Student: The target is a DUF3303 domain-containing protein: MSLMDALFYWLQMKWVSSAHPDDEAARETLLFFAQILSEDHGLTSFEVSSMDAGKVHVTYLKFDGSSRTVWFDREAVEQLNREMFGSPDNGNDDSDEAEEEETV
The starting nanobody, numbered sequentially along its chain, is: QVQLVESGGGMVQPGGSLRLSCAASGFTISSSVMSWVRRAPGKGPEWVSYIFPFTDPALYADSVKGRFTISRDNAKNTLYLQMNSLKPEDTALYYCAREESPRYGMYYWGQGTQVTVSS

A model of the two together, with the target as the first chain:
């Protein structure tokens, strides 16, 4: 799993766990991706460093002392929480994108 | 070439059970985020379950929590959805999905398998 994908899933689980603190499965999944980031990618820290309406910035530190800041689309980070927990989906337009294969 | 083939759908009475299968080829499901998605007649897609790689932690929508169980058999490269205590509102076309690049909304889908729950 790439570093960027592991950070993205960690962010998604961070949103789900924050919104649903009693969901043990979301908590376990959050910890799983945190372990991937630390063990497989050698991160000593990773945290949300800023966010606005469109972006979530993550700053991470590697064990060699190097640091980087990356960003993710906030709508994409929040989507799992909305699709599974936020409200029942009644067939609104933004849900139809999940049936289409998105290609570049 | 990535392929996903769902099976195991059918007609069942309320309170019944079904097990859906999704045979995967062209990739290894053990290292992928997989999901089950359903589309009821005249409705948009609803994500009902996710399963995450390696230790297989799973998430469920509130509408199916306690009734549905997602699992995978890595030796057969196959994803499952065990559906118990089925209700008429579970009637839908059920798709297996692989998240290729979720950051960019890129997913692979199977053809779907129909589940019909009627009294």
């Amino acid at each position: 799993m790439s570093l960027m994908d592991a950070l993205f899933y960690w962010l998604q689980m961070k949103w789900v766990s924050s919104a649903h603190p009693d969901d043990e499965a979301a908590r376990e999944t959050l910890l799983f991706f945190a372990q991937i980031l630390s063990e497989d990618h050698g991160l000593t820290s990773f945290e949300v460093s800023s966010m606005d309406a469109g972006k979530v910035h993550v700053t991470y530190l590697k064990f060699d002392g190097s640091s980087r800041t990356v960003w993710f689309d906030r709508e994409a980070v929040e989507q799992l929480n909305r699709e599974m927990f936020g409200s029942p989906d009644n067939g609104n337009d933004d849900s139809d994108e999940a049936e289409e294969e998105e290609t570049v | 070439q990535v392929q996903l083939v769902e099976s195991g759908g059918g007609m069942v009475q309320p309170g019944g059970s079904l097990r859906l299968s999704c045979a995967a080829s062209g990739f290894t499901i053990s290292s992928s985020v997989m999901s089950w998605v359903r589309r009821a007649p005249g409705k948009g897609p609803e994500w009902v379950s996710y399963i995450f790689p390696f230790t297989d932690p799973a998430l469920y929508a509130d509408s199916v929590k306690g009734r549905f169980t997602i699992s995978r058999d890595n030796a057969k490269n196959t994803l499952y959805l065990q559906m118990n205590s089925l209700k008429p509102e579970d009637t839908a076309l059920y798709y297996c999905a692989r998240e290729e690049s979720p950051r960019y909304g890129m997913y692979y889908w199977g053809q779907g398998t129909q589940v019909t729950v009627s009294s």

Tutor: Every structure and binding change here is a computed prediction, not a measurement.

Student: The first trial makes the nanobody swaps F52A, L59F, G105Q and M106Y. Does this variant still hold onto the target as well as before?

Tutor: No, it is predicted to hold on far less well. In the starting CDR2, F52 lies against target Y9, M13, T29 and F33, and L59 against target M13, A25, A26, L80 and M84. The two CDR3 positions make no lasting contact. The variant has no reliable pose. Losing the ring at 52 may hollow out the interface, but these swaps can't be judged separately.

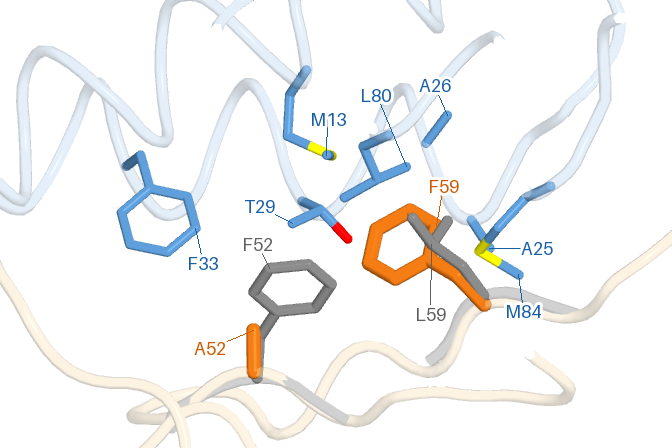
L59F and F52A, overlaid on the earlier pose near target M13, T29, F33 and M84, with old side chains gray, new ones orange and target residues blue. Throughout, dashed lines are the polar contacts of just the one model drawn; some don't hold up in repeat predictions, and the text doesn't count them.

Student: If M106L is the only difference from the running best, does binding remain the same?

Tutor: Yes, predicted binding stays about the same. Neither methionine nor leucine at this CDR3 position steadily touches the target. Binder P57 picks up target F32, but the starting design remains the running best.

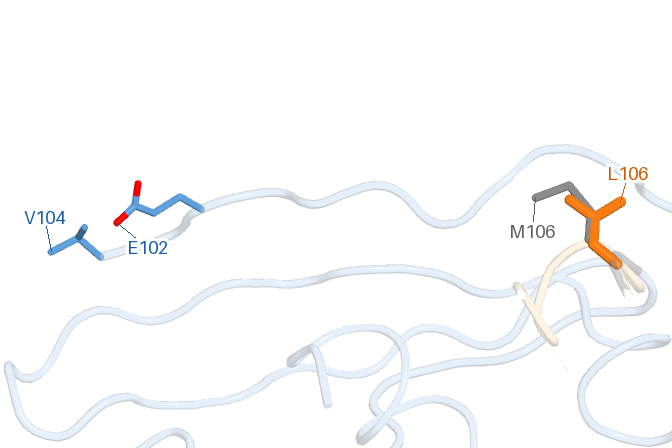
M106L, with target E102 and V104.

Student: I only have budget for variants that improve binding. Does Y104N qualify?

Tutor: It doesn't; computed binding is essentially flat, so the swap is left behind. Neither the ring nor the small amide engages the target from this CDR3 site, and a new contact between binder P102 and target D5 makes little difference.

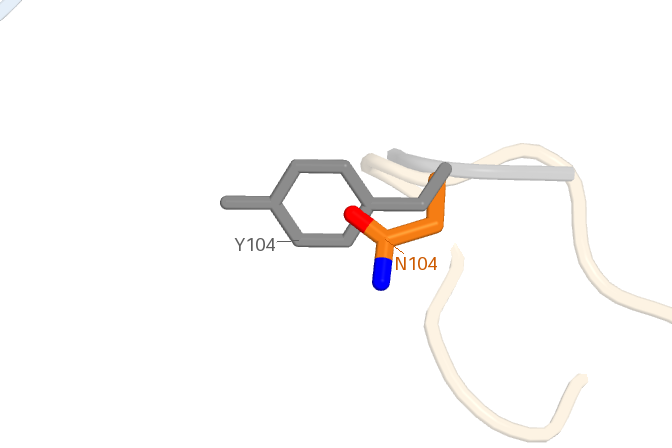
Y104N, with no target residue near enough to draw.

Student: Does the Y107M variant hold on as well as before?

Tutor: Yes, and the prediction is that it holds on better, making it the running best. This CDR3 residue has no stable target contact before or after. Elsewhere, binder Y50 gains a hydrogen bond to target E83, while binder P57 and P102 meet target F32 and D5. The effect seems indirect, and the contacts don't show how it arises.

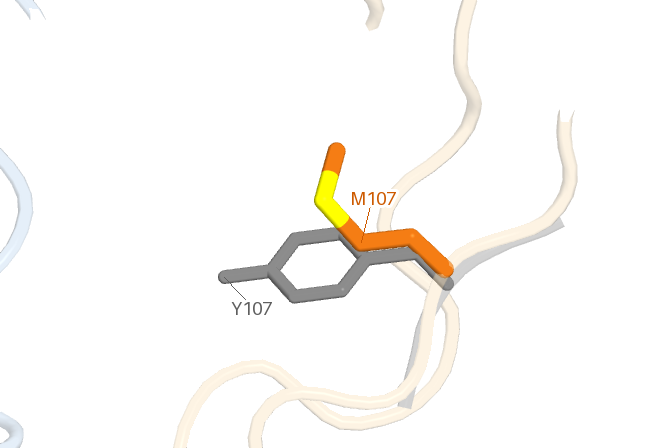
Y107M, with no target residue within drawing range.

Student: With F52N as the only difference, does binding remain the same?

Tutor: No, it is expected to drop sharply. In the running best, F52 rests against target Y9, T29 and F33; with asparagine, the binder can't be placed with confidence. A short polar amide is probably a poor partner for that largely aromatic patch.

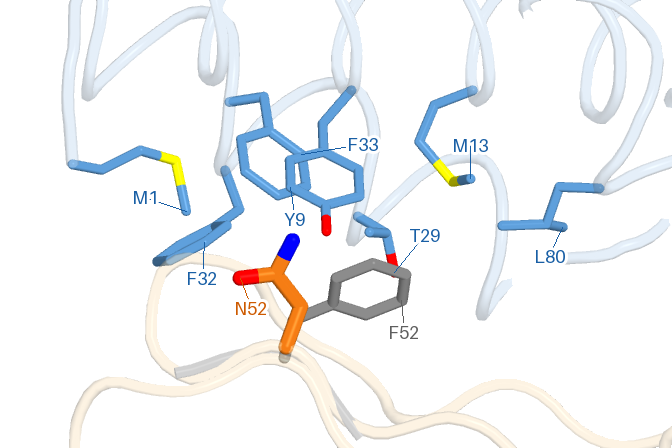
F52N, overlaid on the earlier pose among target Y9, M13, T29 and F33.

Student: Does P57Y earn a place in my budget?

Tutor: It doesn't; modelled binding goes far down. The CDR2 proline touches target T29 and F32. Tyrosine reaches target M13, V16, A25, A26 and T29 and hydrogen-bonds to D23. However, the pose moves: binder Y50 loses target E83 and M84, and binder F52 trades target T29 for M13 and L80. Those losses may outweigh the gains.

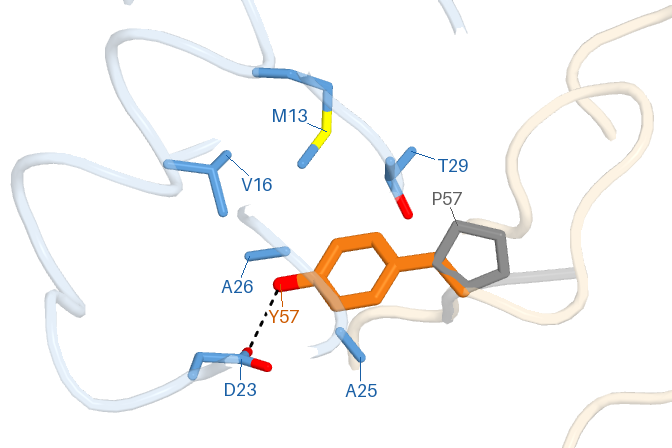
P57Y near target V16, D23, A26 and T29, with the old binder laid onto the new pose.

Student: Does a variant with V33L, F54L, T55L and P57Y hold on as well as the running best?

Tutor: Yes, and it is predicted to hold on far better, so all four swaps join M107 in the running best. In CDR1, L33 keeps valine's contact with target Y9 and adds L80. In CDR2, L54 keeps target F32 and adds M1, while L55 settles against target T29 and F32, where threonine only grazes F32.

Binder Y57 again reaches the patch around target V16 and bonds to D23. The pose shifts, moving binder F52 from target Y9 and T29 onto Q12, M13 and L80, and binder Y50 loses its hydrogen bond. Since P57Y alone does badly, the leucines plausibly supply nonpolar packing that lets the tyrosine pay off, though none can be singled out.

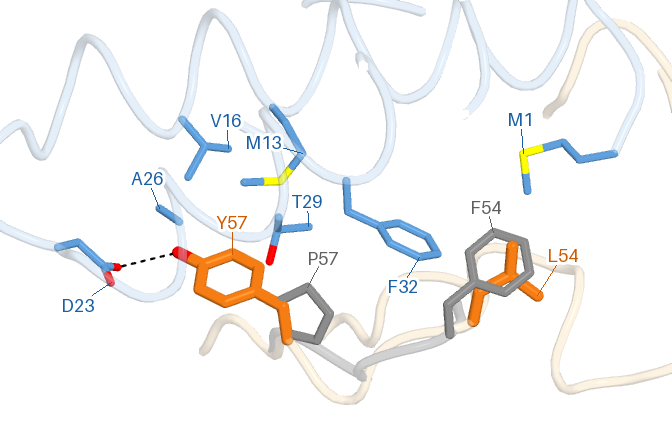
P57Y and F54L near target M1, D23, T29 and F32, with the old binder laid onto the new pose.

Student: If P53V, L55F, S101G and M107Y are the only differences, does binding remain the same?

Tutor: No, predicted binding falls steeply, and no dependable pose emerges. Beforehand, binder P53 touches target M1, Y9 and F33, binder L55 covers target T29 and F32, and binder S101 skims target D5, F8 and Y9. The trial may disturb CDR2 packing, and it also undoes the helpful swap at 107, so the cause is unresolved.

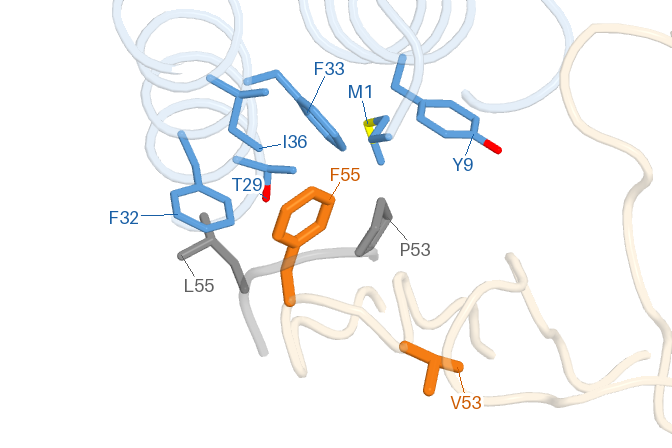
L55F and P53V, with target M1, Y9, T29, F32 and F33.

Student: Does F52L qualify as an improvement?

Tutor: It doesn't; computed binding is far lower. Binder F52 now nestles among target Q12, M13, F33 and L80, and the leucine variant has no trustworthy placement. Being hydrophobic is apparently not enough here; the broad, flat ring seems to matter.

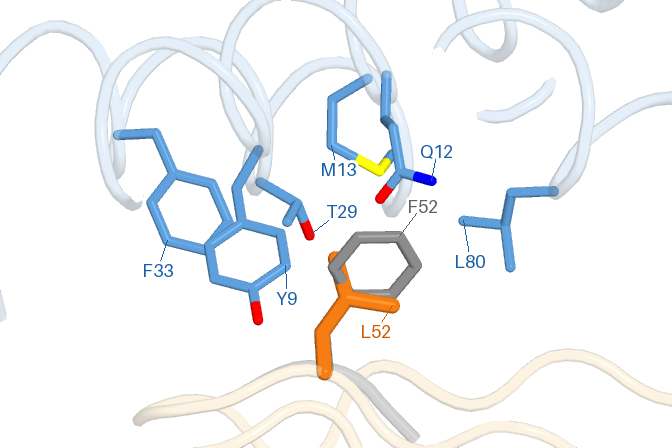
F52L, with target Q12, M13, F33 and L80.

Student: Does the S101I variant keep its hold on the target?

Tutor: No, its predicted hold is much weaker. The CDR3 serine only brushes target D5, F8 and Y9, whereas isoleucine presses against D5 and F8. Next door, binder P102 loses target M4, and binder R103 loses its backbone hydrogen bond to target D5. The branched side chain may displace the loop, at a cost that parting binder E100 from the like-charged target D73 doesn't repay.

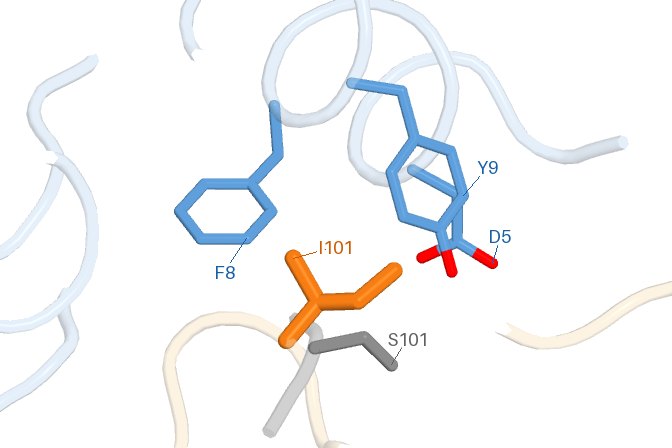
S101I, with target D5, F8 and Y9.

Student: With L54F, L55F, Y57M and P102V together, does binding stay the same?

Tutor: No, it is expected to decrease greatly. In a shifted pose, binder F54 keeps target M1 but not F32, and binder F55 leaves target T29 while adding M1 and I36. Methionine at 57 lies on target E28, T29 and F32, without the D23 bond. Valine at 102 meets target D5 in place of M4, F8 and F72. Any of these changes could contribute.

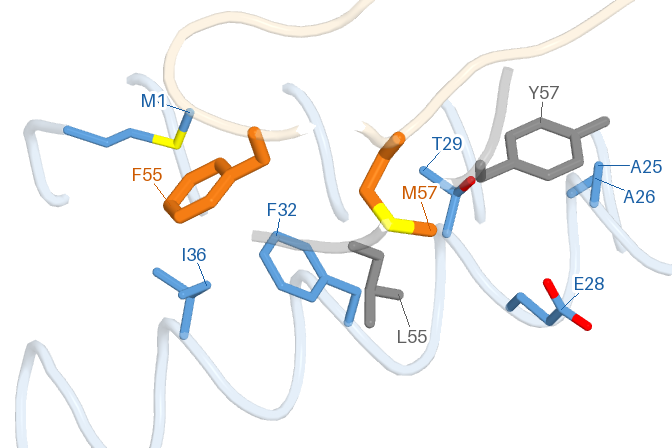
Y57M and L55F, with target M1, E28, T29, F32 and I36.

Student: Is the combination of L33V, L54A, L55K and Y57F worth my budget?

Tutor: It isn't; modelled binding goes down a long way. As the pose changes, binder V33 retains only target Y9, binder A54 and F57 touch only target F32, and binder K55 finds no steady partner. Shrinking or charging the leucines probably strips away packing, though the tyrosine's hydroxyl disappears in the same trial.

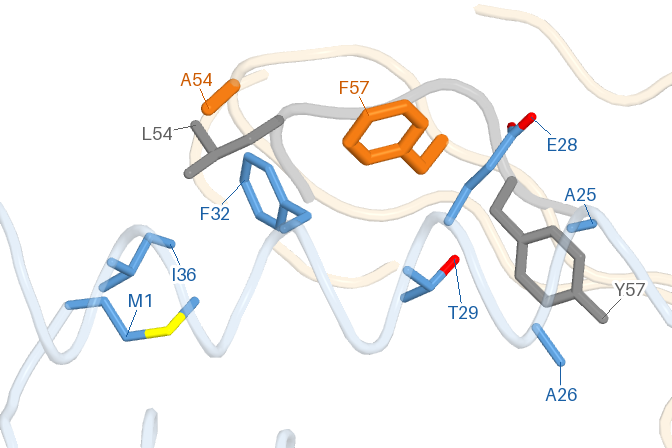
Y57F and L54A, with target M1, A26, T29 and F32.

Student: Does Y57F by itself hold on as well as the running best?

Tutor: No, it holds on far less well in the prediction. Removing just the hydroxyl removes the hydrogen bond to target D23, and the ring leaves target M13, V16, A25 and A26 to lie on E28 and T29. The binder shifts, its L33 losing target L80 and its F52 losing target Q12. This suggests that the hydroxyl anchors the ring and, through it, the pose.

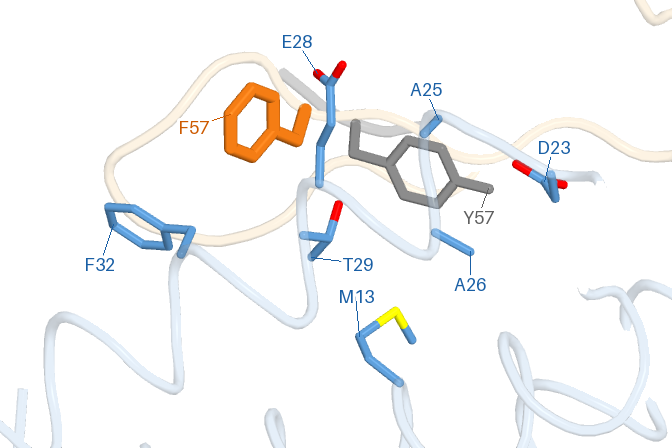
Y57F, with target M13, D23, E28 and T29.

Student: Do P53V, L54F, Y57M and P102V leave binding unchanged?

Tutor: No, computed binding decreases heavily. The original residues span the interface, from target D23 through F32 and F33 to F8 and F72, and the variant's pose is too uncertain to give new contacts. Losing the tyrosine along with two loop-stiffening prolines is a plausible cause, but nothing is isolated.

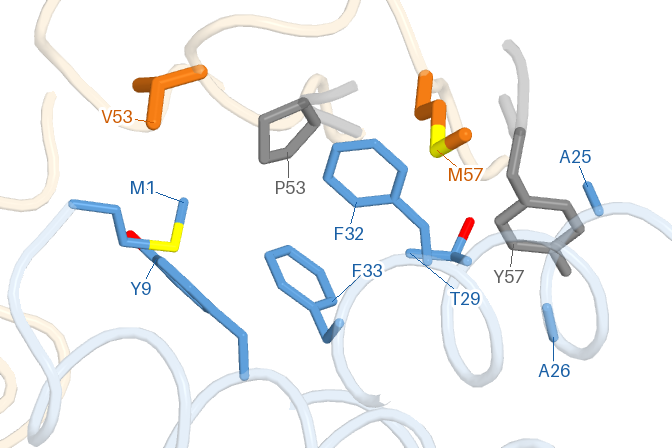
Y57M and P53V, with target M1, Y9, A26, T29 and F33.

Student: Does Y57R make the cut for my budget?

Tutor: It doesn't; predicted binding is much weaker. Arginine forms a salt bridge with target E28 and touches T29, but gives up D23 and the nonpolar patch around V16. The pose shifts, with losses like those for Y57F. A charge pair apparently can't replace tyrosine's combination of ring and hydroxyl.

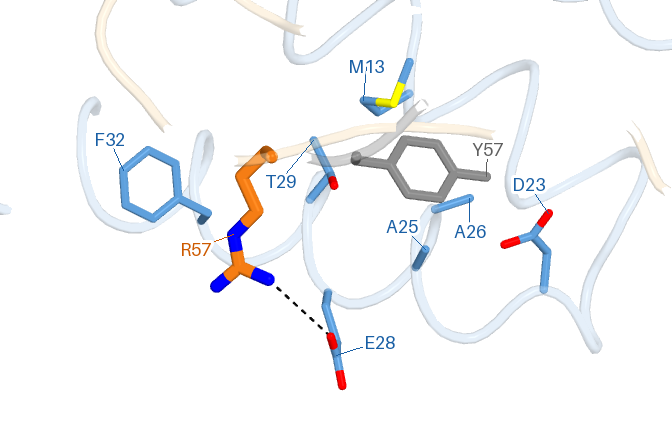
Y57R, with target D23, A25, E28 and T29.

Student: With Y50N, F52V, L55F and L59Y, does the nanobody hold on as well as before?

Tutor: No, it is expected to hold on far less well, and no convincing pose appears. In the running best, binder Y50 and L59 share target L80 and M84, with L59 also reaching target V16 and F85. Binder F52 and L55 cover target F33 and F32, among others. Losing the ring at 52 fits the earlier setbacks, but the other swaps may hurt too.

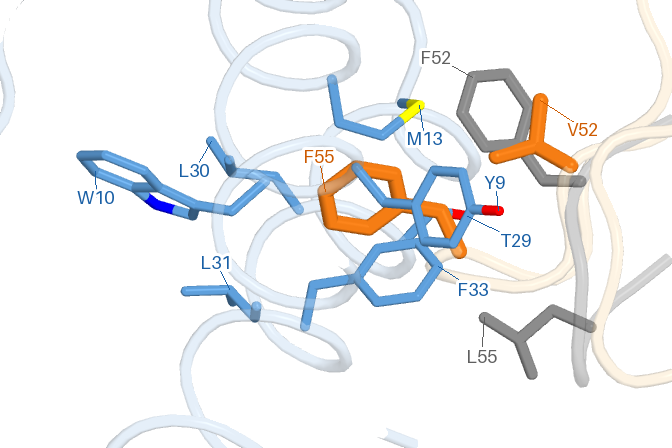
L55F and F52V, overlaid on the earlier pose near target Y9, M13, T29 and F33.

Student: If P102G is the only difference, does binding remain the same?

Tutor: No, modelled binding decreases. The CDR3 proline fits against target M4, F8 and F72, while glycine only grazes the two phenylalanines. Binder S101 gains a hydrogen bond to target D5 as binder R103 loses its own. Proline likely offers both nonpolar surface and a steadier loop.

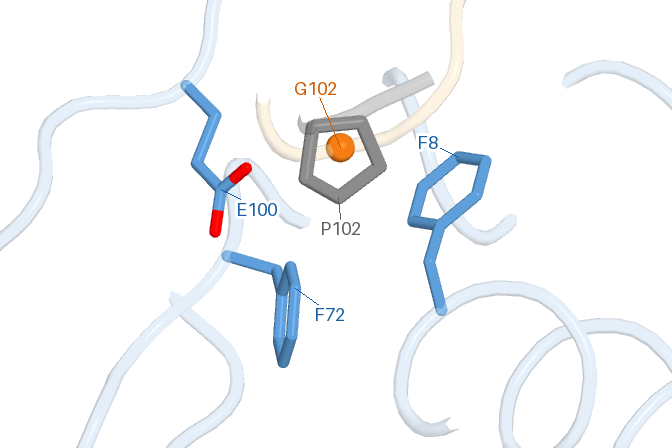
P102G near target F8, F72 and E100, with the old binder laid onto the new pose.

Student: Which design is best overall?

Tutor: The one carrying V33L, F54L, T55L, P57Y and Y107M. It has a confidently modelled interface and is predicted to bind far better than the start: QVQLVESGGGMVQPGGSLRLSCAASGFTISSSLMSWVRRAPGKGPEWVSYIFPLLDYALYADSVKGRFTISRDNAKNTLYLQMNSLKPEDTALYYCAREESPRYGMMYWGQGTQVTVSS

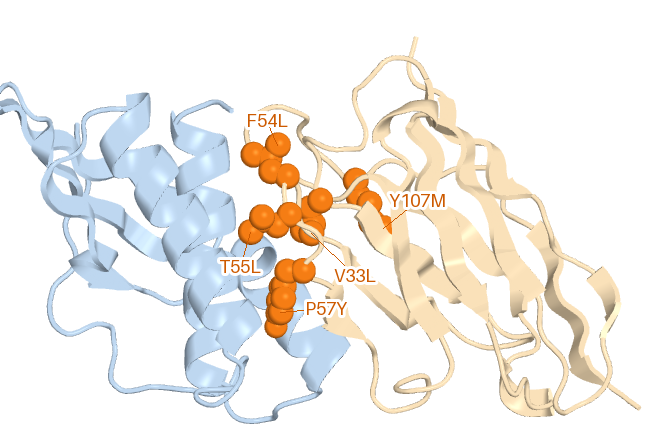
The whole final complex, with the target pale blue, the binder pale orange and side chains that differ from the start as orange spheres.

Student: So what does this target want from a binder?

Tutor: The predictions favor a mostly nonpolar surface against its helices, led by CDR2. That means phenylalanine at 52 among target M13, F33 and L80, and tyrosine at 57 bonding to target D23, accompanied by leucines at 33, 54 and 55. Binder Y50 and L59 cover target L80 and M84, and binder P53 meets target Y9 and F33, though none of these three is tested alone. In CDR3, the predictions favor a small serine at 101, proline at 102 against target F8 and F72, and methionine at 107 for unclear reasons.

They argue against shrinking 52, putting a bulky isoleucine at 101 or a glycine at 102, and replacing tyrosine 57 with phenylalanine or arginine. They also disfavor adding that tyrosine alone, since its predicted benefit depends on the swaps around it.